# Side-chain choices in a minibinder for dephospho-CoA kinase

The surface that this binder covers on dephospho-CoA kinase from Campylobacterales is built mostly from helices. It combines nonpolar side chains, including leucines and a phenylalanine, with many charged ones.

Target sequence: MPFEYATVLTGGIATGKSTVAKIFKEYGFEIIDADKIAHEMLDLHHEEIAKLFGSAYVDNEKVIRKKLGALIFADENEKKRLEALLHPLIFKEIKRQSLVLDEKEAPYLVDIPLFFETKRYPIEESIVVYVPRDLQLERLMKRDTSTQEEAKGRIDAQLPIEKKKQEATYVIDNQGDLKMLQYECDRVKEEIIKNYRKEL

The binder has 76 residues and meets this surface with two helices and the loop between them.

Starting binder sequence: GVSEEEFREMFRQHMLRQIMIFDPYQDLLFLDPGEDPDNVEPDRRAELPADYRRLFPGYLALQARDFLEWFRRNYQ

A model of the two together, with the target as the first chain:
């Protein structure tokens, strides 16, 4: 069975999950990165992309990603065709990497941004990188130079961060500065290690 | 057979889902592999369709039209 030593790393838009991932890499955690895998699966399967969308979407065995993006944002049927190809490939590769890491019998993370929303992965343990919605809004507006209405729409399209916090195994509070975030990461790291190295 | 209230909720849920998945597709198709979506350089960010107003009006209109076509096919 895959994911035996896995903990999902997730959060909400603008909660700072990427900084947490960097900190855990510095601790020596292996992290299965779903976004990196998605990029790899696109190019690895460039021949199937060419079959689905045409040879004009592939150059030198790499997908012309911006051209494909323009297509799928303009055509829902083409978006569904891309999803039908990619989601199974991404899942299979995440599972494969998980099986390899499980052999080490040590905790690792699986970085899945929309874990709770999509529920595609049977992983019981989770970390939610948390800030309250007001701070999500403030940070997202600054990051993207967006209006309040635009930012609210993107935040409200996800499962509410408070519900994710409620359902999470571990919560990393990112309301403070980097020093406080480091402390939160240290605490959760120790809890994860303790849970997998139980007293005998 | 669908009430106006039920239709509005179905439409709202559809549109929210389409907004939710926009960011992963932007990251996959417009960011370079390994780029951190939270820390994109200013010049690089200006190239992205991240601004919901530049890309989203067309995208949202498409998603709304797709939902209405689906709804008309399945509910009279």
């Amino acid at each position: 069975m895959p994911f035996e030593y896995a903990t999902v790393l997730t959060g909400g838009i603008a909660t700072g999950k990427s900084t947490v991932a960097k900190i855990f890499k510095e601790y020596g955690f292996e992290i299965i990165d779903a976004d990196k895998i998605a990029h790899e699966m696109l190019d690895l399967h460039h021949e199937e992309i060419a079959k689905l969308f045409g040879s004009a979407y592939v150059d030198n065995e790499k997908v012309i990603r911006k051209k494909l993006g323009a297509l799928i944002f303009a055509d829902e049927n083409e978006k569904k065709r891309l999803e039908a190809l990619l989601h199974p490939l991404i899942f299979k590769e995440i599972k494969r990497q998980s099986l390899v890491l499980d052999e080490k019998e040590a905790p690792y993370l699986v970085d899945i941004p929309l874990f709770f929303e999509t529920k595609r992965y049977p992983i019981e343990e989770s970390i939610v990188v948390y800030v309250p919605r007001d701070l999500q809004l403030e940070r997202l507006m600054k990051r993207d130079t967006s209006t309040q209405e635009e930012a609210k729409g993107r935040i409200d399209a996800q499962l509410p961060i408070e519900k994710k916090k409620q359902e999470a195994t571990y919560v990393i509070d990112n309301q403070g500065d980097l020093k406080m975030l480091q402390y939160e990461c240290d605490r959760v790291k120790e809890e994860i290690i303790k849970n997998y190295r139980k007293e005998l | 057979g669908v009430s106006e209230e039920e239709f509005r909720e179905m439409f709202r849920q559809h549109m929210l889902r389409q907004i939710m998945i926009f960011d992963p597709y932007q990251d996959l198709l417009f960011l370079d592999p390994g780029e951190d979506p939270d820390n994109v350089e200013p010049d690089r960010r200006a190239e992205l369709p991240a601004d919901y107003r530049r890309l989203f009006p067309g995208y949202l209109a498409l998603q709304a039209r797709d939902f209405l076509e689906w709804f008309r096919r399945n509910y009279q």

All structures and binding effects described here are predicted by computation, and none is measured in the laboratory. Each variant carries one mutation and is compared with the parent sequence, meaning the best design up to that point.

## 1. R53Y

R53Y diminishes predicted affinity relative to the parent sequence. Binder Arg53, in helix 2, lies against target Glu150. Tyrosine removes a positive charge beside that acid, which may account for the loss. The variant cannot be placed reliably on the target, so its own contacts are unknown.

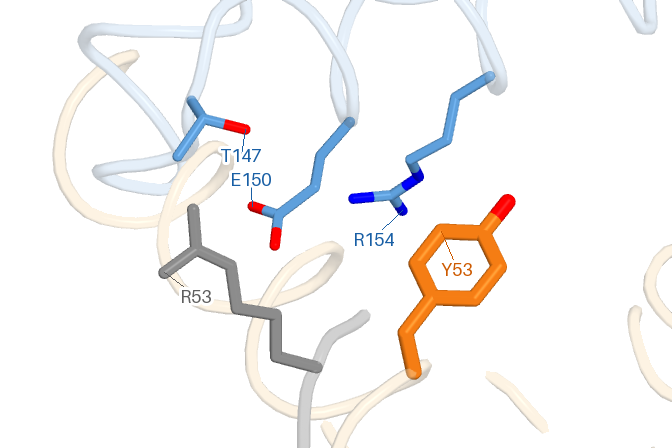
R53Y laid onto the parent's pose, with the old side chain in gray, the new one in orange, and target Thr147, Glu150 and Arg154 in blue. The close-ups each come from a single predicted structure, whose polar contacts are dashed; a bond that most other predictions lack is treated as absent in the text.

## 2. I19W

The I19W variant is predicted to lose affinity. In helix 1, binder Ile19 fits against target Arg154 and Ala157. No dependable model shows where the tryptophan settles, but its double ring is plausibly too large for a site that accommodates isoleucine.

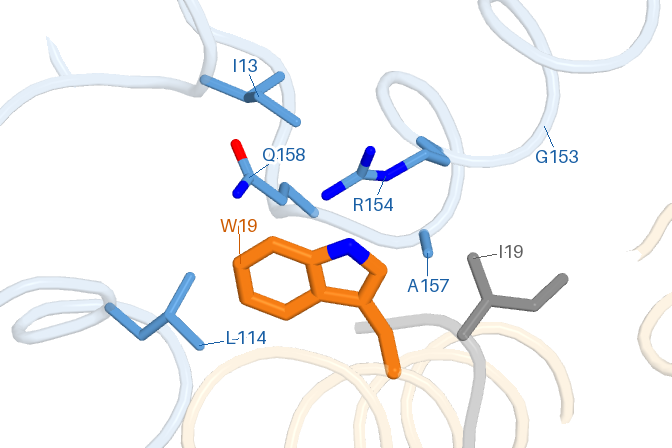
I19W among target residues including Leu114, Arg154 and Ala157.

## 3. R45Q

With R45Q introduced, computed affinity falls. Binder Arg45, in helix 2, forms a salt bridge with target Asp144. It also rests against target Arg143, despite their like charges, and hydrogen bonds to its backbone. The variant's placement is uncertain, but neutral glutamine cannot keep the salt bridge, which probably outweighs any relief from repulsion.

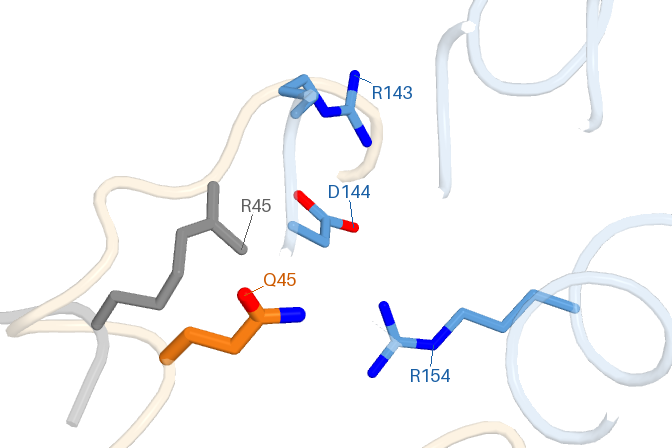
R45Q with target Arg143, Asp144 and Arg154.

## 4. Y25S

With Y25S, the binder is expected to hold the target far less firmly. Binder Tyr25, in helix 1, contacts target Ile72, Phe73, Lys79 and Glu83, and hydrogen bonds to Glu83. Serine retains a hydroxyl but has neither the reach nor the nonpolar surface of the ring. Lost packing is the likely cause, although the variant yields no trustworthy complex.

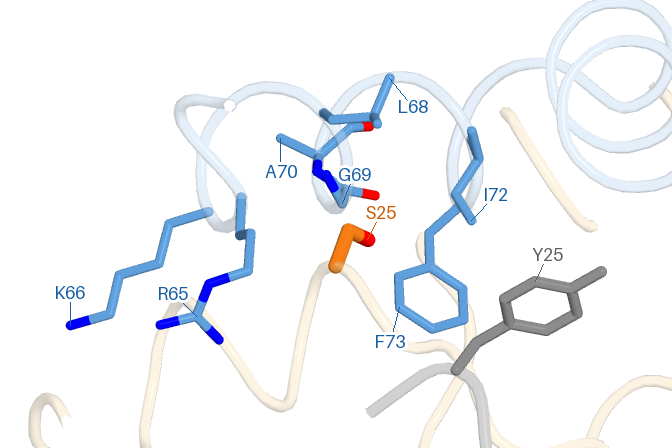
Y25S laid onto the parent's pose, with target residues including Gly69, Ile72 and Phe73.

## 5. Y59H

Y59H leaves modelled affinity below that of the parent sequence. Binder Tyr59, in helix 2, leans on target Phe73. Histidine is smaller and more polar, so it may be a poorer partner for that ring, but its position is not established.

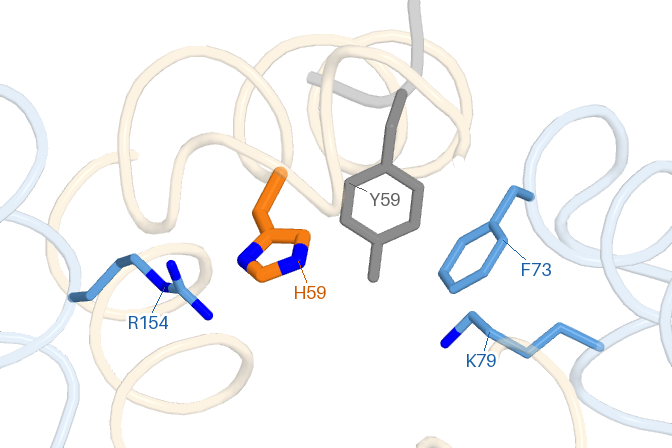
Y59H superimposed on the parent's pose, with target Phe73, Lys79 and Arg154.

## 6. P33H

The P33H variant loses a great deal of predicted affinity. Binder Pro33 sits in the loop, against target His39 and Arg65. Proline restricts the backbone, so histidine may both loosen the loop and fit poorly between these residues. No reliable bound structure is available to confirm either effect.

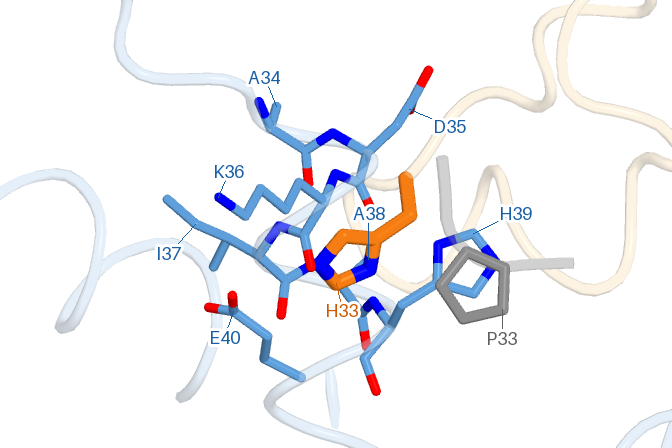
P33H laid onto the parent's pose, with the target segment from Ala34 to Glu40.

## 7. D27K

With D27K introduced, predicted affinity drops. Binder Asp27, in helix 1, makes a backbone hydrogen bond to target His39 and lies near the like charge of target Asp35. Reversing the charge looks favorable on that basis, so the parent's contacts do not explain the result, and the variant's are unresolved. The starting design remains the parent sequence.

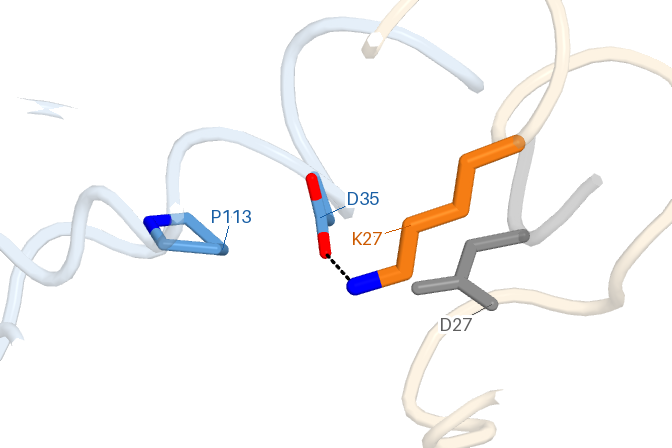
D27K with target Asp35 and Pro113.

## 8. P49N

With P49N, the binder is predicted to hold the target far more firmly. Binder Pro49, in helix 2, has no consistent contact with the target, whereas Asn49 hydrogen bonds to the backbone of target Asp144. Binder Asp51 also gains a salt bridge with target Lys66. Meanwhile, binder Gln18 and Ile21 let go of target Lys79, and binder Asp38 loses its hydrogen bond to target Ser18.

Asparagine supplies a hydrogen bond donor that proline lacks, and the distant changes suggest that the binder also settles differently. P49N is carried forward into the parent sequence.

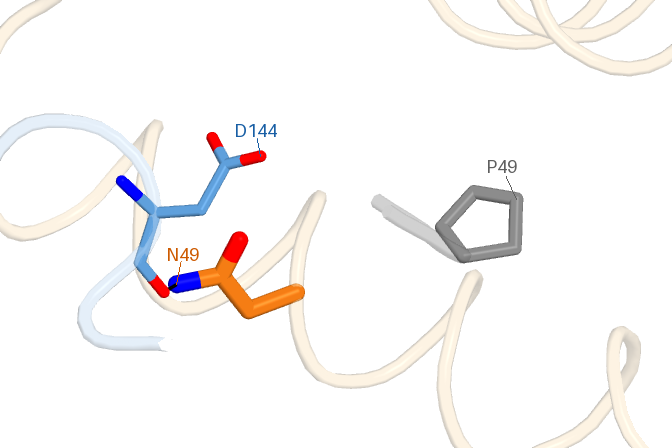
P49N beside target Asp144, with the earlier binder laid onto the new pose.

## 9. Y59F

Y59F sharply diminishes computed affinity relative to the new parent sequence. Binder Phe59 meets target Phe73 as tyrosine does, but a hydrogen bond between the backbones of binder Leu29 and target Lys66 disappears. These contacts hardly explain so large a loss. Since histidine also does worse here, the position seems to favor tyrosine's ring and hydroxyl together.

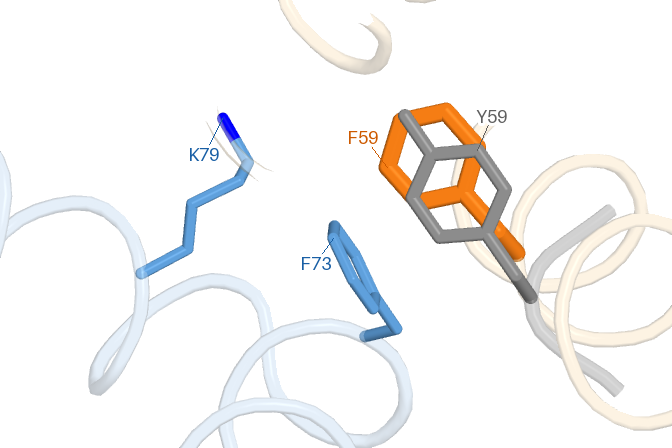
Y59F with target Phe73 and Lys79.

## 10. Q26F

The Q26F variant gains predicted affinity. Binder Gln26, in helix 1, only grazes target Phe73, while Phe26 packs against it, probably burying more nonpolar surface. Binder Tyr25 also reaches target Leu82, and binder Asp27 no longer sits close to target Asp35. The backbone bond from binder Leu29 to target Lys66 is lost here too, so it appears dispensable. Q26F joins P49N in the parent sequence.

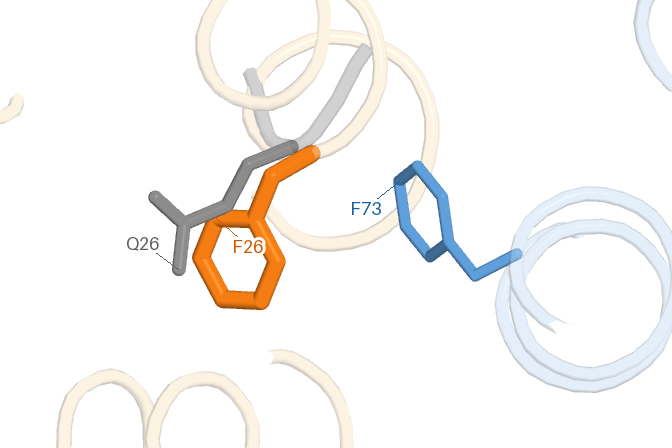
Q26F beside target Phe73.

## 11. L31G

With L31G introduced, modelled affinity holds about steady. Binder Leu31, in the loop, makes only marginal contact with target His39 and Arg65, and Gly31 hydrogen bonds to Arg65 through its backbone. The leucine side chain therefore seems to contribute little. Without a gain, the mutation is not kept.

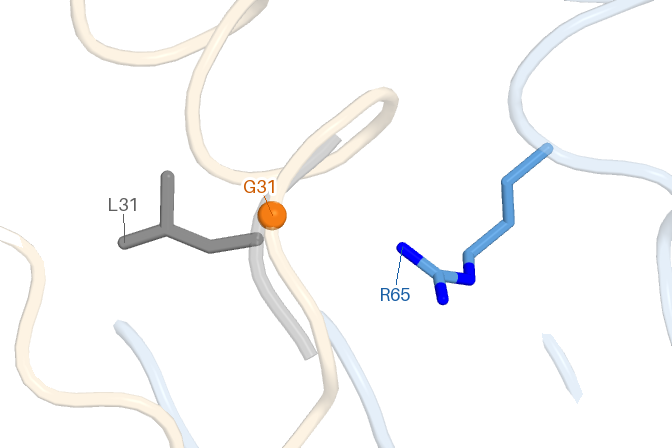
L31G beside target Arg65.

## 12. L28S

With L28S, the binder is expected to grip the target less firmly. Binder Leu28, in helix 1, nestles against target Ala38, His39 and Leu42. Serine keeps the backbone hydrogen bond to His39 but gives up the packing. Binder Tyr25 also loses target Ile72 and Leu82, and binder Leu29 loses target Leu68. A new salt bridge from binder Asp36 to target Lys22 apparently cannot compensate for this loosened nonpolar cluster.

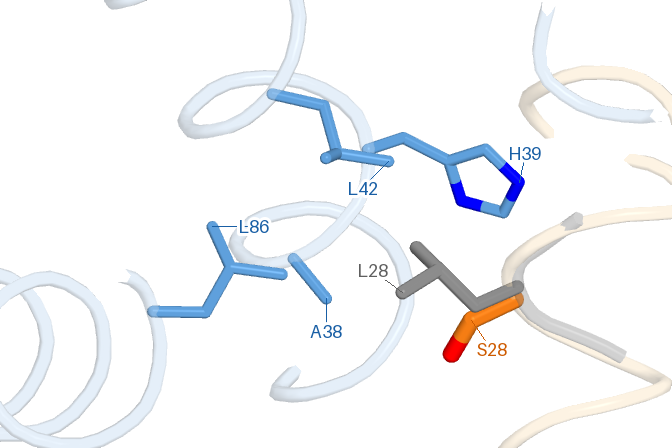
L28S with target Ala38, His39, Leu42 and Leu86.

## 13. D38Y

D38Y puts predicted affinity far below that of the parent sequence. Binder Asp38, in the loop, forms a salt bridge with target Arg143. Tyrosine removes the charge and adds bulk, and either could be responsible, since the modelling finds no convincing arrangement for this variant.

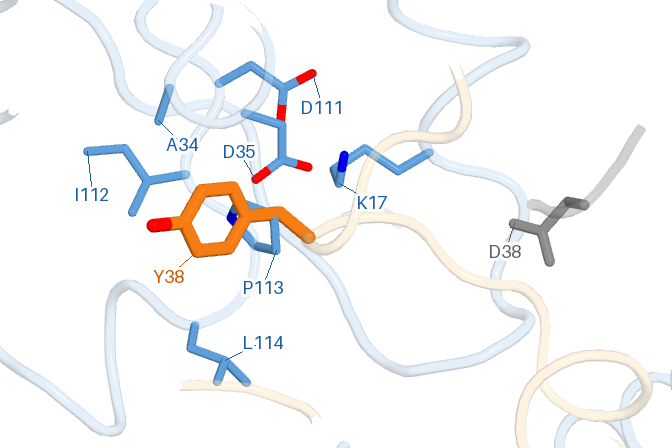
D38Y laid onto the parent's pose, with target residues including Lys17, Asp35 and Leu114.

## 14. L31S

The L31S variant roughly keeps its computed affinity. Where binder Leu31 brushes target His39 and Arg65, Ser31 makes a backbone hydrogen bond to Arg65. The agreement with glycine suggests that this loop position works through its main chain. The parent sequence retains leucine.

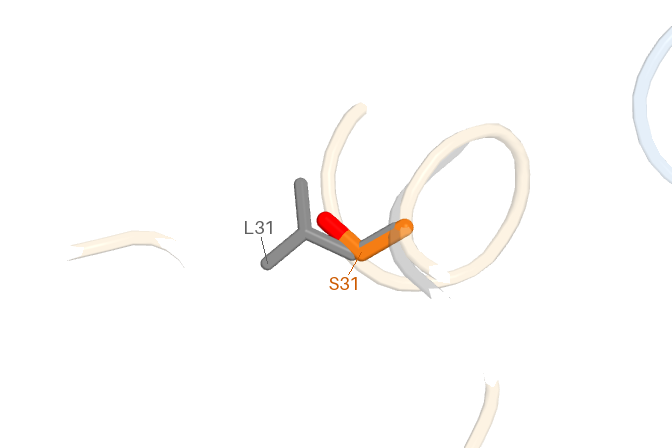
L31S, with no target residue near enough to be drawn.

## 15. D66L

With D66L introduced, predicted affinity rises. Binder Asp66, in helix 2, scarcely reaches target Glu76, whereas Leu66 rests against it. Glutamate has nonpolar carbons beneath its charged tip, and leucine may cover these while removing a negative charge from their neighborhood. Binder Leu62 loses contact with target Asp75, but the balance is favorable, and D66L enters the parent sequence.

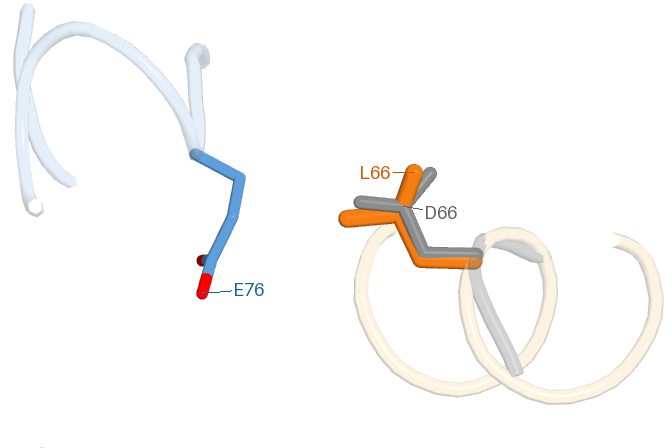
D66L beside target Glu76.

## 16. P37Q

With P37Q, the binder is predicted to hold the target about as firmly. Proline and glutamine at this loop position both only skim target Arg143. Binder Arg45 gains a hydrogen bond to the backbone of Arg143 without evident benefit, so an added bond need not improve a design. The mutation is set aside.

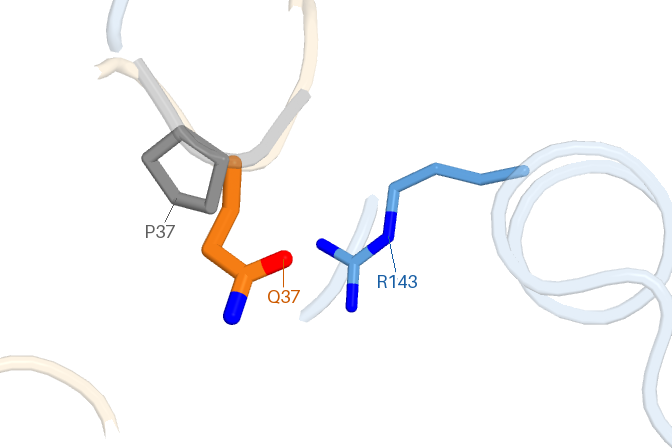
P37Q beside target Arg143.

## 17. L29F

L29F approximately retains the modelled affinity of the parent sequence. Binder Leu29, in helix 1, contacts target Arg65, Leu68, Gly69 and Ile72, and Phe29 extends this to Leu82. In exchange, binder Tyr25, Phe26 and Phe30 lose contact with target Leu82, Phe73 and Gly69, respectively. The larger ring seems to gain at its neighbors' expense, and leucine stays.

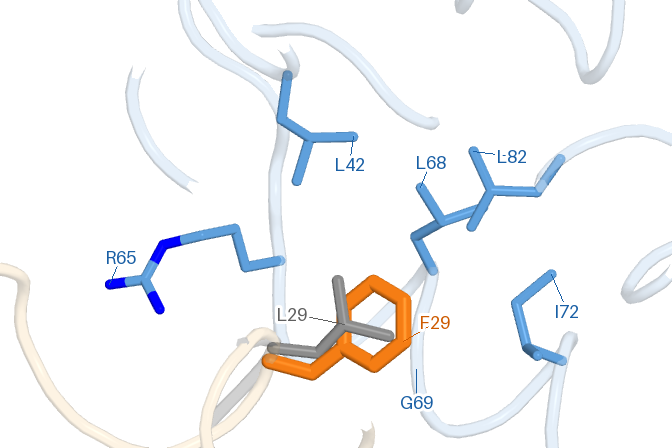
L29F among target Leu42, Arg65, Leu68, Gly69, Ile72 and Leu82.

## 18. D27N

The D27N variant is expected to keep much the same affinity. Binder Asp27 and Asn27 both touch target His39 only lightly, and binder Tyr25 loses contact with target Leu82 at no apparent cost. The negative charge seems unnecessary in this parent, which hints that the earlier loss with lysine reflects its length or positive charge. D27N is not adopted.

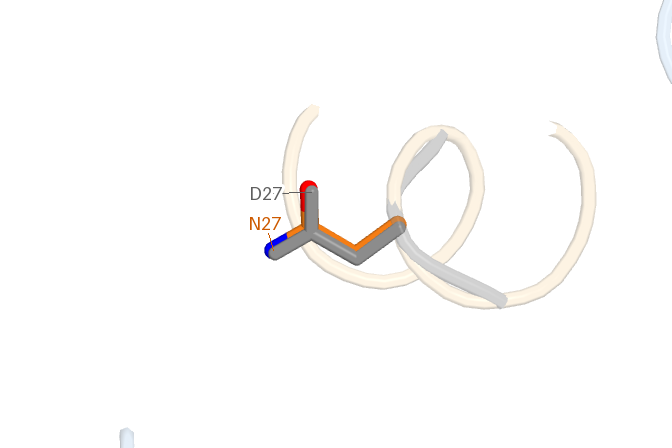
D27N, with no target residue close enough to appear.

## What the target favors in a binder

The best design overall combines Q26F, P49N and D66L. It has a confidently modelled interface and is predicted to bind far better than the starting design.

Final binder sequence: GVSEEEFREMFRQHMLRQIMIFDPYFDLLFLDPGEDPDNVEPDRRAELNADYRRLFPGYLALQARLFLEWFRRNYQ

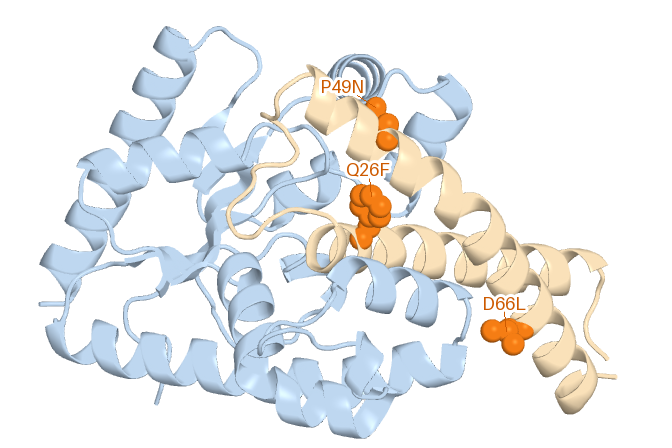
The final complex, with the target in pale blue, the binder in pale orange, and the side chains introduced by Q26F, P49N and D66L as orange spheres.

The predictions favor aromatic side chains around target Phe73, with tyrosine at binder positions 25 and 59 and phenylalanine at 26. In the final model, binder Tyr25 also hydrogen bonds to target His87. Leucine suits binder position 28, against target Ala38, His39 and Leu42, and position 66, against target Glu76. At binder position 29, leucine and phenylalanine serve about equally.

Around target Arg143 and Asp144, the preference is for polar partners. Binder Asp38 and Arg45 supply complementary charges, and Asn49 bonds to the target backbone. The predictions also favor keeping binder Ile19, Pro33 and Arg53, although each is compared with only one alternative.

The changes to avoid are shrinking binder Tyr25 or Leu28 to serine, replacing Tyr59 even with a similar ring, removing the charges at 38 and 45, placing aromatic rings at 19, 33 or 53, and putting lysine at 27. Small residues at binder position 31, glutamine at 37 and asparagine at 27 are tolerated, with little change in predicted affinity.